# Substitutions in a nanobody directed at a DUF3501 protein

The target is a bacterial DUF3501 domain-containing protein.

Target sequence: MQRILRQDIRNLYEYEQLRKQFVAHIIELKKRRRIAVGPQVSFVFENRDTVQFQIQEMLRAERIVDEDKIQDEMDVYNSLIPPADALSATMFIEIVELRKIKQEIERFVGLERENRVRLELGDFQIPAIFESGHSTEFRISAVQYLTFPFSPEQKNVFCQRREPIRLRIHHPNYQHAAVLPPEMLAELSADLEGPLAPLIGGLR

Starting nanobody, numbered sequentially rather than by an antibody scheme: QVQLVESGGGLVQAGGSLRLSCAASGFLLSSAYTAWYRQAPGKEREWVAAIEPIGDRIKYADSVKGRFTISRDNAKNTVYLQMNSLKPEDTAVYYCYVFNDEDYWGQGTQVTVSA

Here is the predicted structure of the unmutated complex.
Amino acid sequence: MQRILRQDIRNLYEYEQLRKQFVAHIIELKKRRRIAVGPQVSFVFENRDTVQFQIQEMLRAERIVDEDKIQDEMDVYNSLIPPADALSATMFIEIVELRKIKQEIERFVGLERENRVRLELGDFQIPAIFESGHSTEFRISAVQYLTFPFSPEQKNVFCQRREPIRLRIHHPNYQHAAVLPPEMLAELSADLEGPLAPLIGGLR
Amino acid sequence: QVQLVESGGGLVQAGGSLRLSCAASGFLLSSAYTAWYRQAPGKEREWVAAIEPIGDRIKYADSVKGRFTISRDNAKNTVYLQMNSLKPEDTAVYYCYVFNDEDYWGQGTQVTVSA
């Protein structure tokens, strides 16, 4: 998926005029890109629009107008753009009882270990790759950034949409799965296929 | 029903220190952009410091770098602003701000720095 370019970024004045409409668009888009897996974890699958929204909101919040600082924000958030032949998601650990935050979060330590968070496509399993720096052996952040890399065969199975596709968490303290709904499968298949499928060196 | 409650404001002499707190209920601060803003009388609201969720990046306005420190205690779901070497120009109402697809503002806490 193509990264956000400087020309895509609206200045603070233009963005303020468009913000209400863009927020409404993102809310509707996330209805097809957000999924709960059990009572305490949800995922939002990222695309260009969700990433541009994050960039524009950070620039707005901090009133950033300096071109070097704008580029810095873009570089940070462009890491959330799905790589070629991959899906990207932000995972949230959602704690209902705030007085127990430390205890409840600690139940998820080790969630980033291989194959504890995965997509299941028939007989295939696609483990999530966690972005480093958000967990230690003894701690986990409530926000994690994931990549699901596909082989060509796995991409074909996913995009054919002939079998249920599940997002699974298999952790000693938290074992849940969710079937990806049809609207989400359509969105994510388009992310993987794109108008110019990423067959050549990440140029698309 | 997200709520943000600021505390720790007050009157202090120039060169003194204060620590502001913002306790959140209704969601986790660690999953959101968290920031402090301030507004002096007759002026526009000004961004002061923030913790971004991606990379836990910490950023400061130039006017407060080296004097103010933002931090977050995830177990208490609370963000802090430690303000050292206070100046009369730091006098303002200080607001806690959280962004997680929507804007959330605290009620504000007054900081007054006397010469």
């Amino acid at each position: 998926m193509q990264r956000i370019l400087r020309q895509d970024i609206r200045n603070l004045y233009e963005y303020e005029q468009l913000r209400k409409q863009f927020v409404a668009h993102i809310i509707e888009l996330k209805k097809r890109r957000r999924i709960a897996v059990g009572p305490q974890v949800s995922f939002v699958f990222e695309n260009r629009d969700t990433v541009q929204f994050q960039i524009q909101e950070m620039l707005r919040a901090e009133r950033i107008v300096d071109e070097d600082k704008i580029q810095d924000e873009m570089d940070v958030y462009n890491s959330l753009i799905p790589p070629a032949d991959a899906l990207s998601a932000t995972m949230f650990i959602e704690i209902v009882e705030l007085r127990k935050i430390k205890q409840e979060i600690e139940r998820f330590v080790g969630l980033e270990r291989e194959n504890r968070v995965r997509l299941e496509l028939g007989d295939f399993q696609i483990p999530a790759i966690f972005e480093s720096g958000h967990s230690t052996e003894f701690r986990i952040s409530a926000v994690q950034y994931l990549t699901f890399p596909f082989s060509p065969e796995q991409k074909n199975v996913f995009c054919q949409r002939r079998e249920p596709i599940r997002l699974r968490i298999h952790h000693p303290n938290y074992q849940h799965a969710a079937v990806l709904p049809p609207e989400m499968l359509a969105e994510l298949s388009a992310d993987l296929e794109g108008p110019l499928a990423p067959l050549i060196g990440g140029l698309r | 029903q997200v709520q943000l409650v600021e505390s720790g404001g007050g009157l202090v002499q120039a060169g003194g220190s204060l620590r502001l707190s913002c306790a959140a209920s209704g969601f986790l601060l660690s999953s959101a952009y968290t920031a402090w803003y301030r507004q002096a009388p007759g002026k526009e609201r000004e961004w002061v410091a923030a913790i971004e969720p991606i990379g836990d990046r910490i950023k400061y306005a130039d006017s407060v770098k080296g004097r103010f420190t933002i931090s977050r205690d995830n177990a208490k779901n609370t963000v802090y602003l430690q303000m050292n070497s206070l100046k009369p120009e730091d006098t303002a109402v200080y607001y806690c701000y959280v962004f997680n697809d929507e804007d959330y503002w605290g009620q504000g806490t007054q900081v007054t720095v006397s010469a």

All structures here are computed, and each effect comes from comparing predicted interfaces rather than from measurement.

## Variant 1: Asp101→Asn

Under Asp101→Asn, predicted binding is worse than for the starting design, which is the first reference. Asp101, in the binder's CDR3 loop, forms salt bridges with target Lys30 and Arg34. Asparagine has nearly the same shape but no charge, and makes only a hydrogen bond to Lys30. The likely cost is giving up electrostatic attraction without gaining any packing. Asp101 stays.

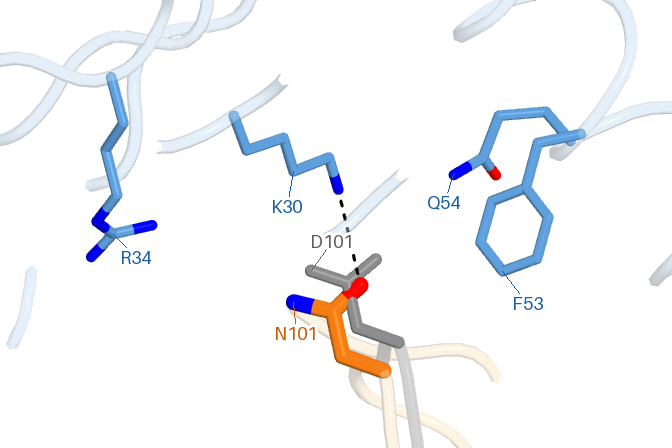
Asp101→Asn, with the old side chain in gray, the new one in orange, and target Lys30, Arg34, Phe53 and Gln54 in blue. These views use one predicted model apiece and draw its polar contacts as dashes; the text follows the consensus of the predictions, so the two can differ.

## Variant 2: Ser30→Tyr

When Ser30→Tyr is applied, binding is expected to weaken. Ser30 in CDR1 only grazes target Ala142 and Val143. Tyrosine hydrogen-bonds to the backbone of target Ile93 and Ile95 and lies against Ile93, Ile101 and Ala142. Binder Asn74 also reaches target Ile101, but binder Leu28 and Asn77 lose it. The large ring may disturb more than it adds, and serine is retained.

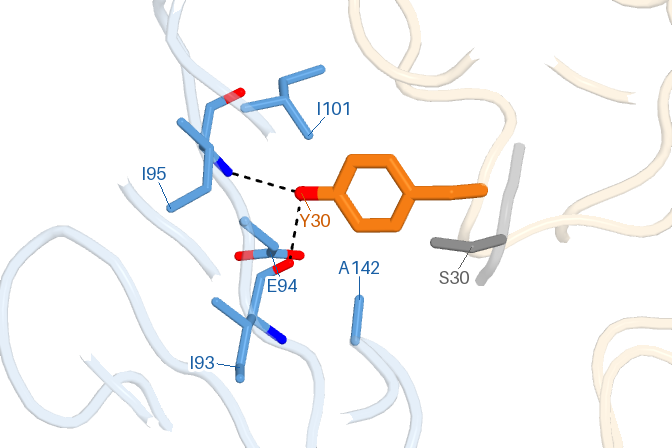
Ser30→Tyr beside target Ile93, Glu94, Ile95, Ile101 and Ala142.

## Variant 3: Tyr33→Asn and Ala50→Glu

The variant with Tyr33→Asn and Ala50→Glu is compared with the reference, and its predicted binding is far worse. Tyr33 in CDR1 rests against target Met58, Ala61 and Glu62 and hydrogen-bonds to Glu62, which Ala50 in CDR2 just brushes. The variant cannot be placed reliably, so its contacts are unknown. Losing the ring and putting an acid near target Glu62 could each be responsible. Neither substitution is kept.

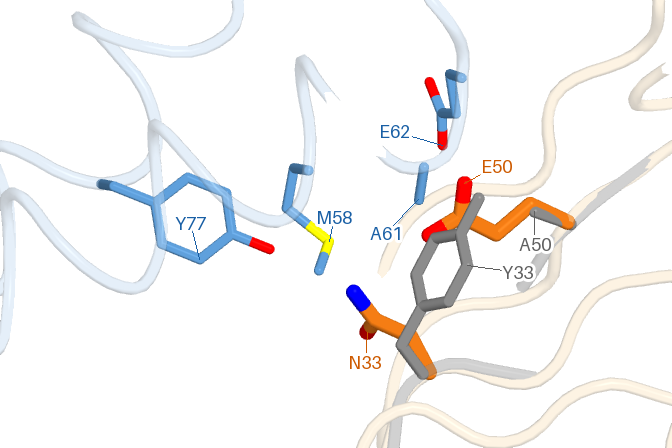
Tyr33→Asn and Ala50→Glu laid onto the reference pose, with target Met58, Ala61, Glu62 and Tyr77.

## Variant 4: Phe99→Leu

The prediction is that Phe99→Leu strengthens binding. Phe99 in CDR3 contacts target Phe53, Glu57 and Met58, whereas leucine contacts only Glu57. The contacts alone do not explain the gain, although a smaller, more flexible hydrophobic side chain may sit more easily against this target helix. The variant becomes the reference.

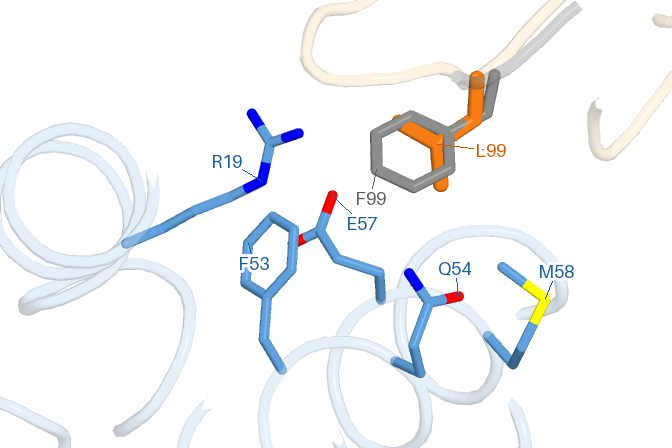
Phe99→Leu with target Arg19, Phe53, Gln54, Glu57 and Met58.

## Variant 5: Leu99→Ile

Under Leu99→Ile, modelled binding is worse. Leucine's packing against target Glu57 gives way to glancing contact with Glu57, Met58 and Ala61, and a new contact between binder Glu102 and target Ile27 does not compensate. The two side chains are isomers, so shape probably matters here: isoleucine branches closer to the backbone and may fit the helix less well. Leu99 stays.

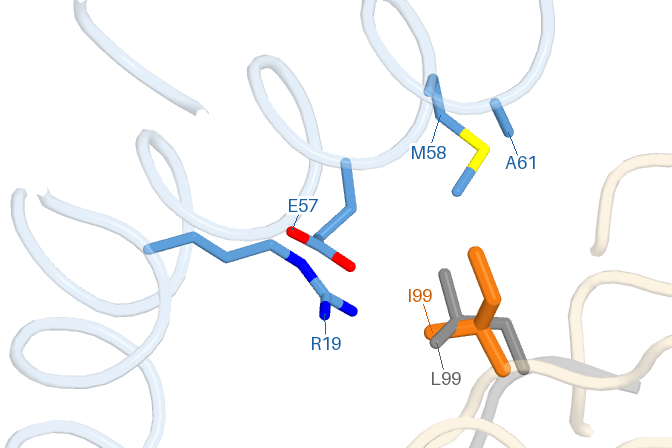
Leu99→Ile with target Arg19, Glu57, Met58 and Ala61.

## Variant 6: Gly55→Phe and Asp101→Tyr

When Gly55→Phe and Asp101→Tyr are applied together, binding is predicted to strengthen. Gly55 in CDR2 scarcely reaches target His134. Phenylalanine covers target Val76, Leu80 and His134, and its backbone hydrogen-bonds to His134. In CDR3, Tyr101 gives up the salt bridges to target Lys30 and Arg34 but lies against Val23, Ile27 and Phe53. It also hydrogen-bonds to Lys30 and, through its backbone, to target Arg19.

Elsewhere, binder Pro53 meets target Val143, binder Asp56 hydrogen-bonds to target Ser141, and binder Asp62 pairs with target Lys69. Binder Ile54 loses its contacts with target Val76 and Tyr77 and its backbone bond to Tyr145. Both new rings plausibly bury nonpolar surface, but their contributions cannot be separated. Both enter the reference.

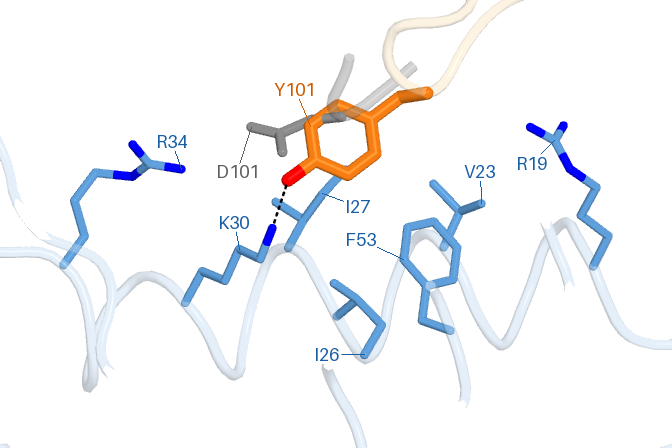
Asp101→Tyr among target Arg19, Val23, Ile27, Lys30, Arg34 and Phe53.

## Variant 7: Lys59→His

Set against the reference, the Lys59→His variant is predicted to bind less well. Lys59 in CDR2 forms salt bridges with target Glu62 and Glu73. Histidine still lies against Glu62 and hydrogen-bonds to it, but forms neither bridge, presumably because it is shorter and mostly uncharged. The recently gained contacts of binder Pro53 and Asp56 also disappear. Lysine is retained.

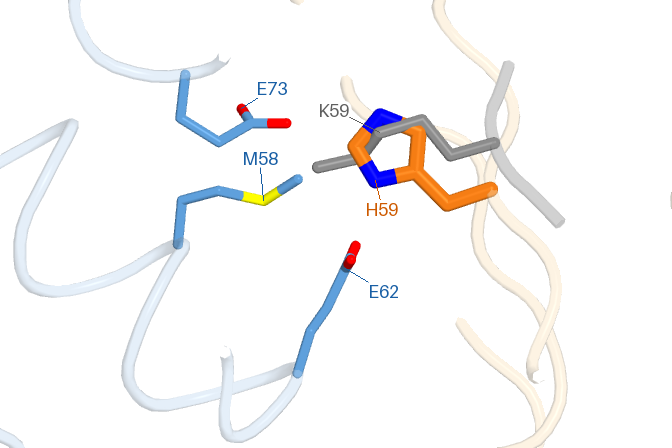
Lys59→His with target Met58, Glu62 and Glu73.

## Variant 8: Tyr33→Arg and Tyr101→Phe

The expectation is that Tyr33→Arg with Tyr101→Phe greatly weakens binding. Arg33 keeps contact with target Met58 and forms a salt bridge with Glu62, but lacks the ring's packing against Ala61 and Glu62. Phe101 retains only target Ile27, losing Val23, Phe53 and the hydrogen bonds to Lys30 and Arg19.

CDR2 contacts shift too: binder Ile54 regains its earlier partners, while binder Phe55 leaves target Leu80. Tyrosine's combination of ring and hydroxyl may matter at either site or at both. The reference keeps both tyrosines.

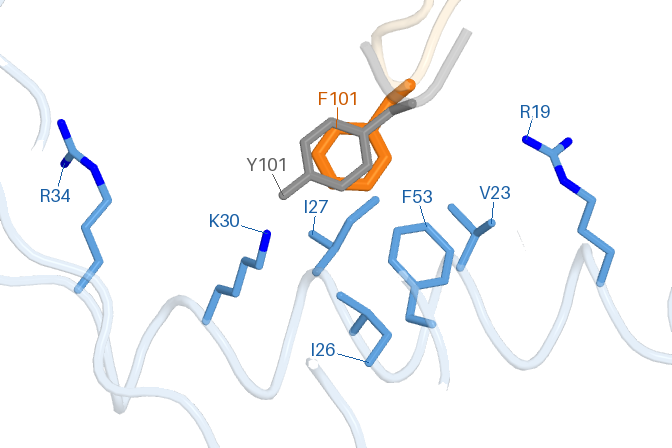
Tyr101→Phe among target Arg19, Val23, Ile27, Lys30 and Phe53.

## Variant 9: Arg57→Lys

Under Arg57→Lys, computed binding is worse. Arg57 in CDR2 forms a salt bridge with target Glu73 and lies along Val76. Lysine loses the bridge and only skims Val76, and binder Asp62 parts from target Lys69. Since the charge is unchanged, arginine's longer reach and broad guanidinium group appear to be what the site favors. Arg57 stays.

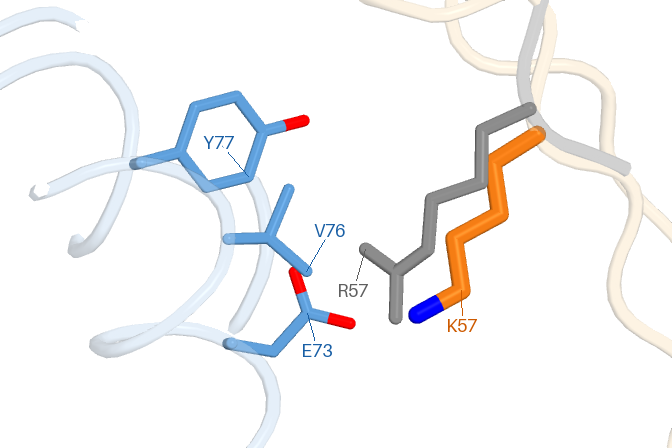
Arg57→Lys beside target Glu73, Val76 and Tyr77.

## Variant 10: Leu28→Thr and Asp103→Ser

When Leu28→Thr and Asp103→Ser are applied, the modelled interaction weakens. In CDR1, position 28 trades hydrophobic contact with target Ile101 for a hydrogen bond to the backbone of target Ile95. In CDR3, Asp103 pairs with target Arg60 in the reference, whereas serine finds no lasting partner. Either the lost packing or the lost charge could account for the result, and both substitutions are dropped.

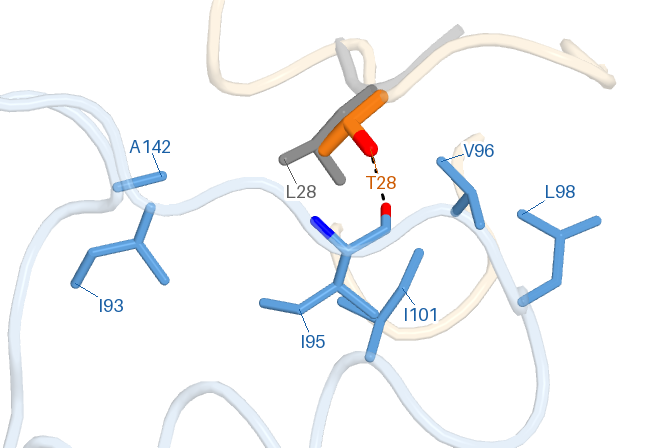
Leu28→Thr near target Ile93, Ile95, Val96, Leu98 and Ile101.

## Variant 11: Ser31→Leu

The Ser31→Leu variant is compared with the reference, and its predicted binding is better. Ser31 in CDR1 makes only marginal contact with target Val143. Leucine reaches target Phe92, Glu94 and Ala142, probably filling a partly nonpolar space that serine leaves open.

Other changes may help. Binder Glu52 no longer sits close to the like charges of target Glu62 and Glu73, and it hydrogen-bonds to target Gln54. Binder Arg57 gains a hydrogen bond to target Tyr77. Leu31 is carried forward in the new reference.

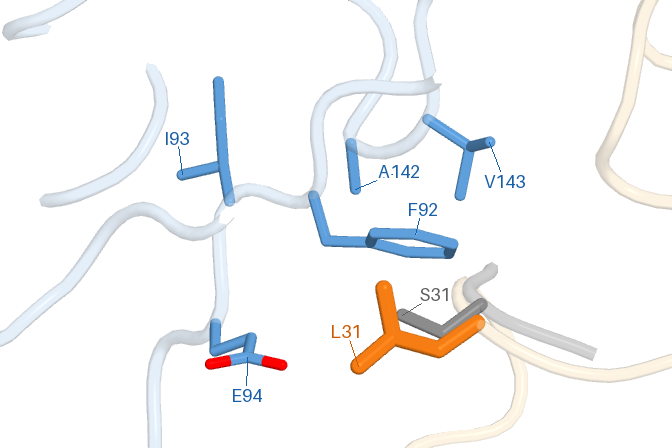
Ser31→Leu with target Phe92, Ile93, Glu94, Ala142 and Val143.

## Variant 12: Lys59→Tyr

Lys59→Tyr is predicted to weaken binding sharply. No dependable model of the complex emerges, so tyrosine's contacts cannot be described. A neutral ring cannot replace lysine's salt bridges to target Glu62 and Glu73, and its bulk may also crowd the site, which would explain a larger loss than with histidine. The reference is unchanged.

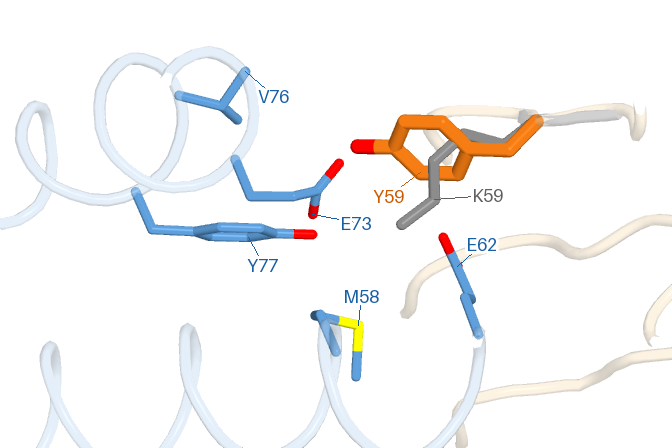
Lys59→Tyr laid onto the reference pose, with target Met58, Glu62, Glu73, Val76 and Tyr77.

## Variant 13: Leu28→Ile

Under Leu28→Ile, predicted binding is essentially unaffected. Leu28 now lies against target Glu94 and Ile95, and isoleucine shifts that contact to Ile95 and Val96. This target loop seems to accept either hydrophobic shape, unlike the helix facing binder position 99. With no clear gain, Leu28 stays.

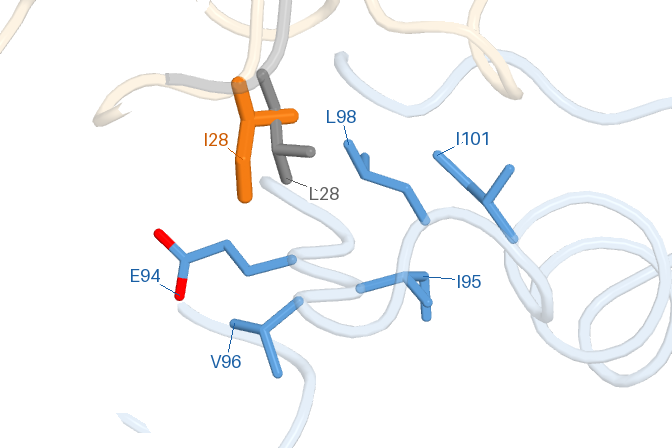
Leu28→Ile beside target Glu94, Ile95, Val96, Leu98 and Ile101.

## Variant 14: Leu31→Phe and Glu52→Gln

When Leu31→Phe and Glu52→Gln are applied, binding is expected to remain about the same. Phe31 keeps leucine's partners and adds target Ile93 and Val143. In CDR2, Gln52 still rests on target Met58 and Tyr77, but exchanges the hydrogen bond to Gln54 for bonds to Glu62, Glu73 and Tyr77.

Meanwhile binder Ile54 gains contacts, and binder Leu28, Pro53 and Arg57 lose theirs with target Ile95, Val143 and Tyr77, respectively. Gains and losses may cancel, or one substitution may mask the other. Neither is adopted.

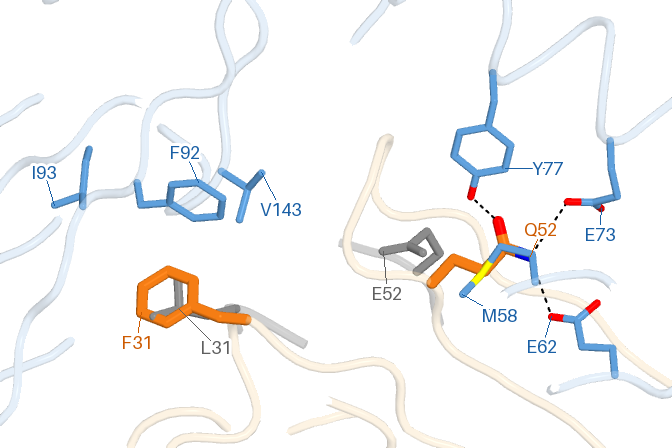
Leu31→Phe and Glu52→Gln with target Met58, Glu62, Glu73, Tyr77, Phe92, Ile93 and Val143.

## Variant 15: Ala50→Val

Weighed against the reference, the Ala50→Val variant has worse computed binding. Neither side chain does more than brush target Glu62, so direct contacts explain little. However, binder Lys59 stops packing against that glutamate, which suggests that extra bulk at position 50 disturbs an important neighbor. Alanine is retained.

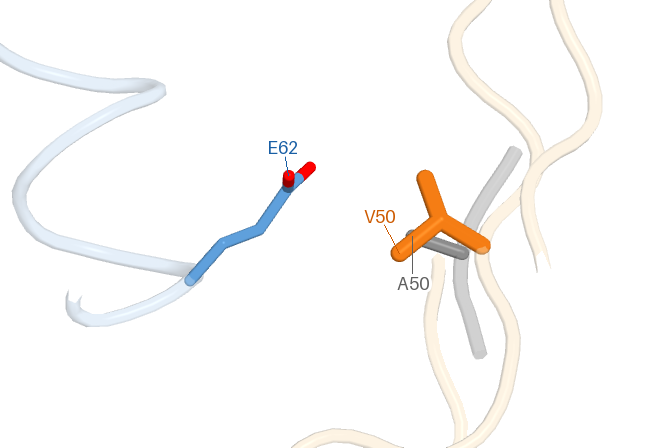
Ala50→Val beside target Glu62.

## Variant 16: Lys59→Asn

The prediction is that Lys59→Asn weakens binding. A hydrogen bond to target Glu62 replaces the salt bridges to Glu62 and Glu73. Binder Glu52 again lies close to both acids and loses its bond to target Gln54. Together with histidine and tyrosine, asparagine suggests that this acidic cluster needs a long, positively charged partner. Lys59 stays.

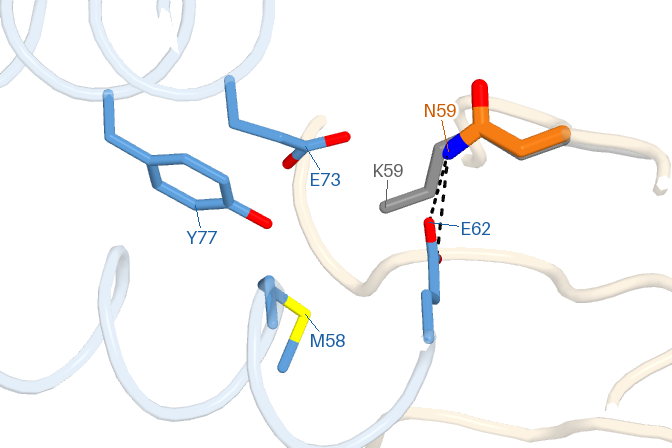
Lys59→Asn with target Met58, Glu62, Glu73 and Tyr77.

## Variant 17: Asp103→His

Under Asp103→His, predicted binding is far worse. Aspartate forms a salt bridge with target Arg60, while the histidine variant settles into no trustworthy binding arrangement. Loss of the negative charge is a plausible cause, consistent with the earlier variant containing Ser103, and the larger ring may add a steric cost. Asp103 is retained.

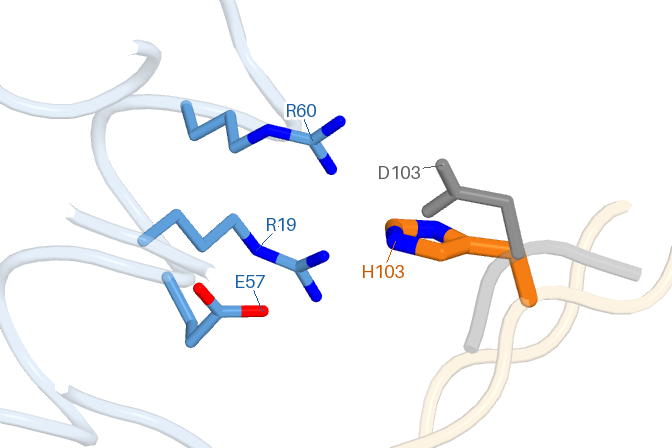
Asp103→His laid onto the reference pose, with target Arg19, Glu57 and Arg60.

## Variant 18: Ser30→Ala

When Ser30→Ala is applied, modelled binding remains much as it was. Both residues sit at the fringe of target Ala142 and Val143, and binder Asn77 regains contact with target Ile101. The serine hydroxyl appears dispensable, and the result with tyrosine suggests that small size matters more. The reference keeps Ser30.

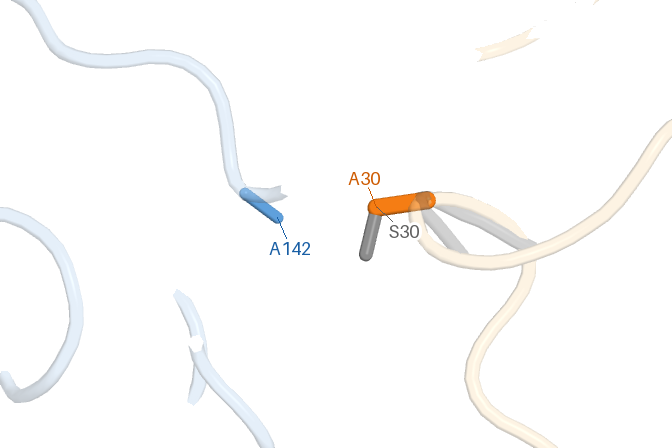
Ser30→Ala beside target Ala142.

## The resulting design and what the target favors

The best design is variant 11, which carries Ser31→Leu, Gly55→Phe, Phe99→Leu and Asp101→Tyr. Its predicted binding is far better than that of the starting nanobody, and its interface is modelled with confidence.

Final sequence: QVQLVESGGGLVQAGGSLRLSCAASGFLLSLAYTAWYRQAPGKEREWVAAIEPIFDRIKYADSVKGRFTISRDNAKNTVYLQMNSLKPEDTAVYYCYVLNYEDYWGQGTQVTVSA

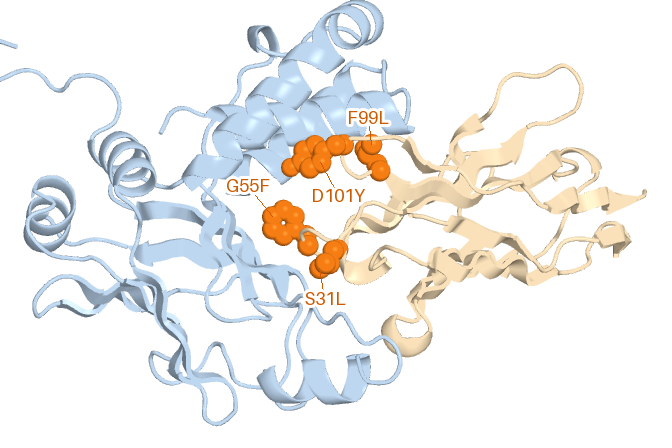
The whole final complex, with the target in pale blue, the binder in pale orange and the side chains that differ from the start as orange spheres.

The predictions favor a binder that matches the charges on the target's helices. Binder Lys59 and Arg57 supply long, positive side chains to the acidic patch of target Glu62 and Glu73, and binder Asp103 answers target Arg60. Binder Tyr33 covers target Met58, Ala61 and Glu62, supported by framework Tyr37 and Trp47. Both variants that replace Tyr33 fare far worse, although each carries another substitution.

Around these residues, the predictions favor well-fitted hydrophobic groups. Leucine suits binder position 31, against target Phe92 and Ala142, and is preferred to phenylalanine or isoleucine at position 99. Binder Phe55, against target Val76 and Leu80, and binder Tyr101, against target Val23, Ile27 and Phe53, are favored as a pair. Binder position 28 accepts leucine or isoleucine.

The predictions argue against removing the charge at binder positions 59 and 103, shortening Arg57, or adding bulk at positions 30 and 50, where a larger side chain appears to cost its neighbors their contacts.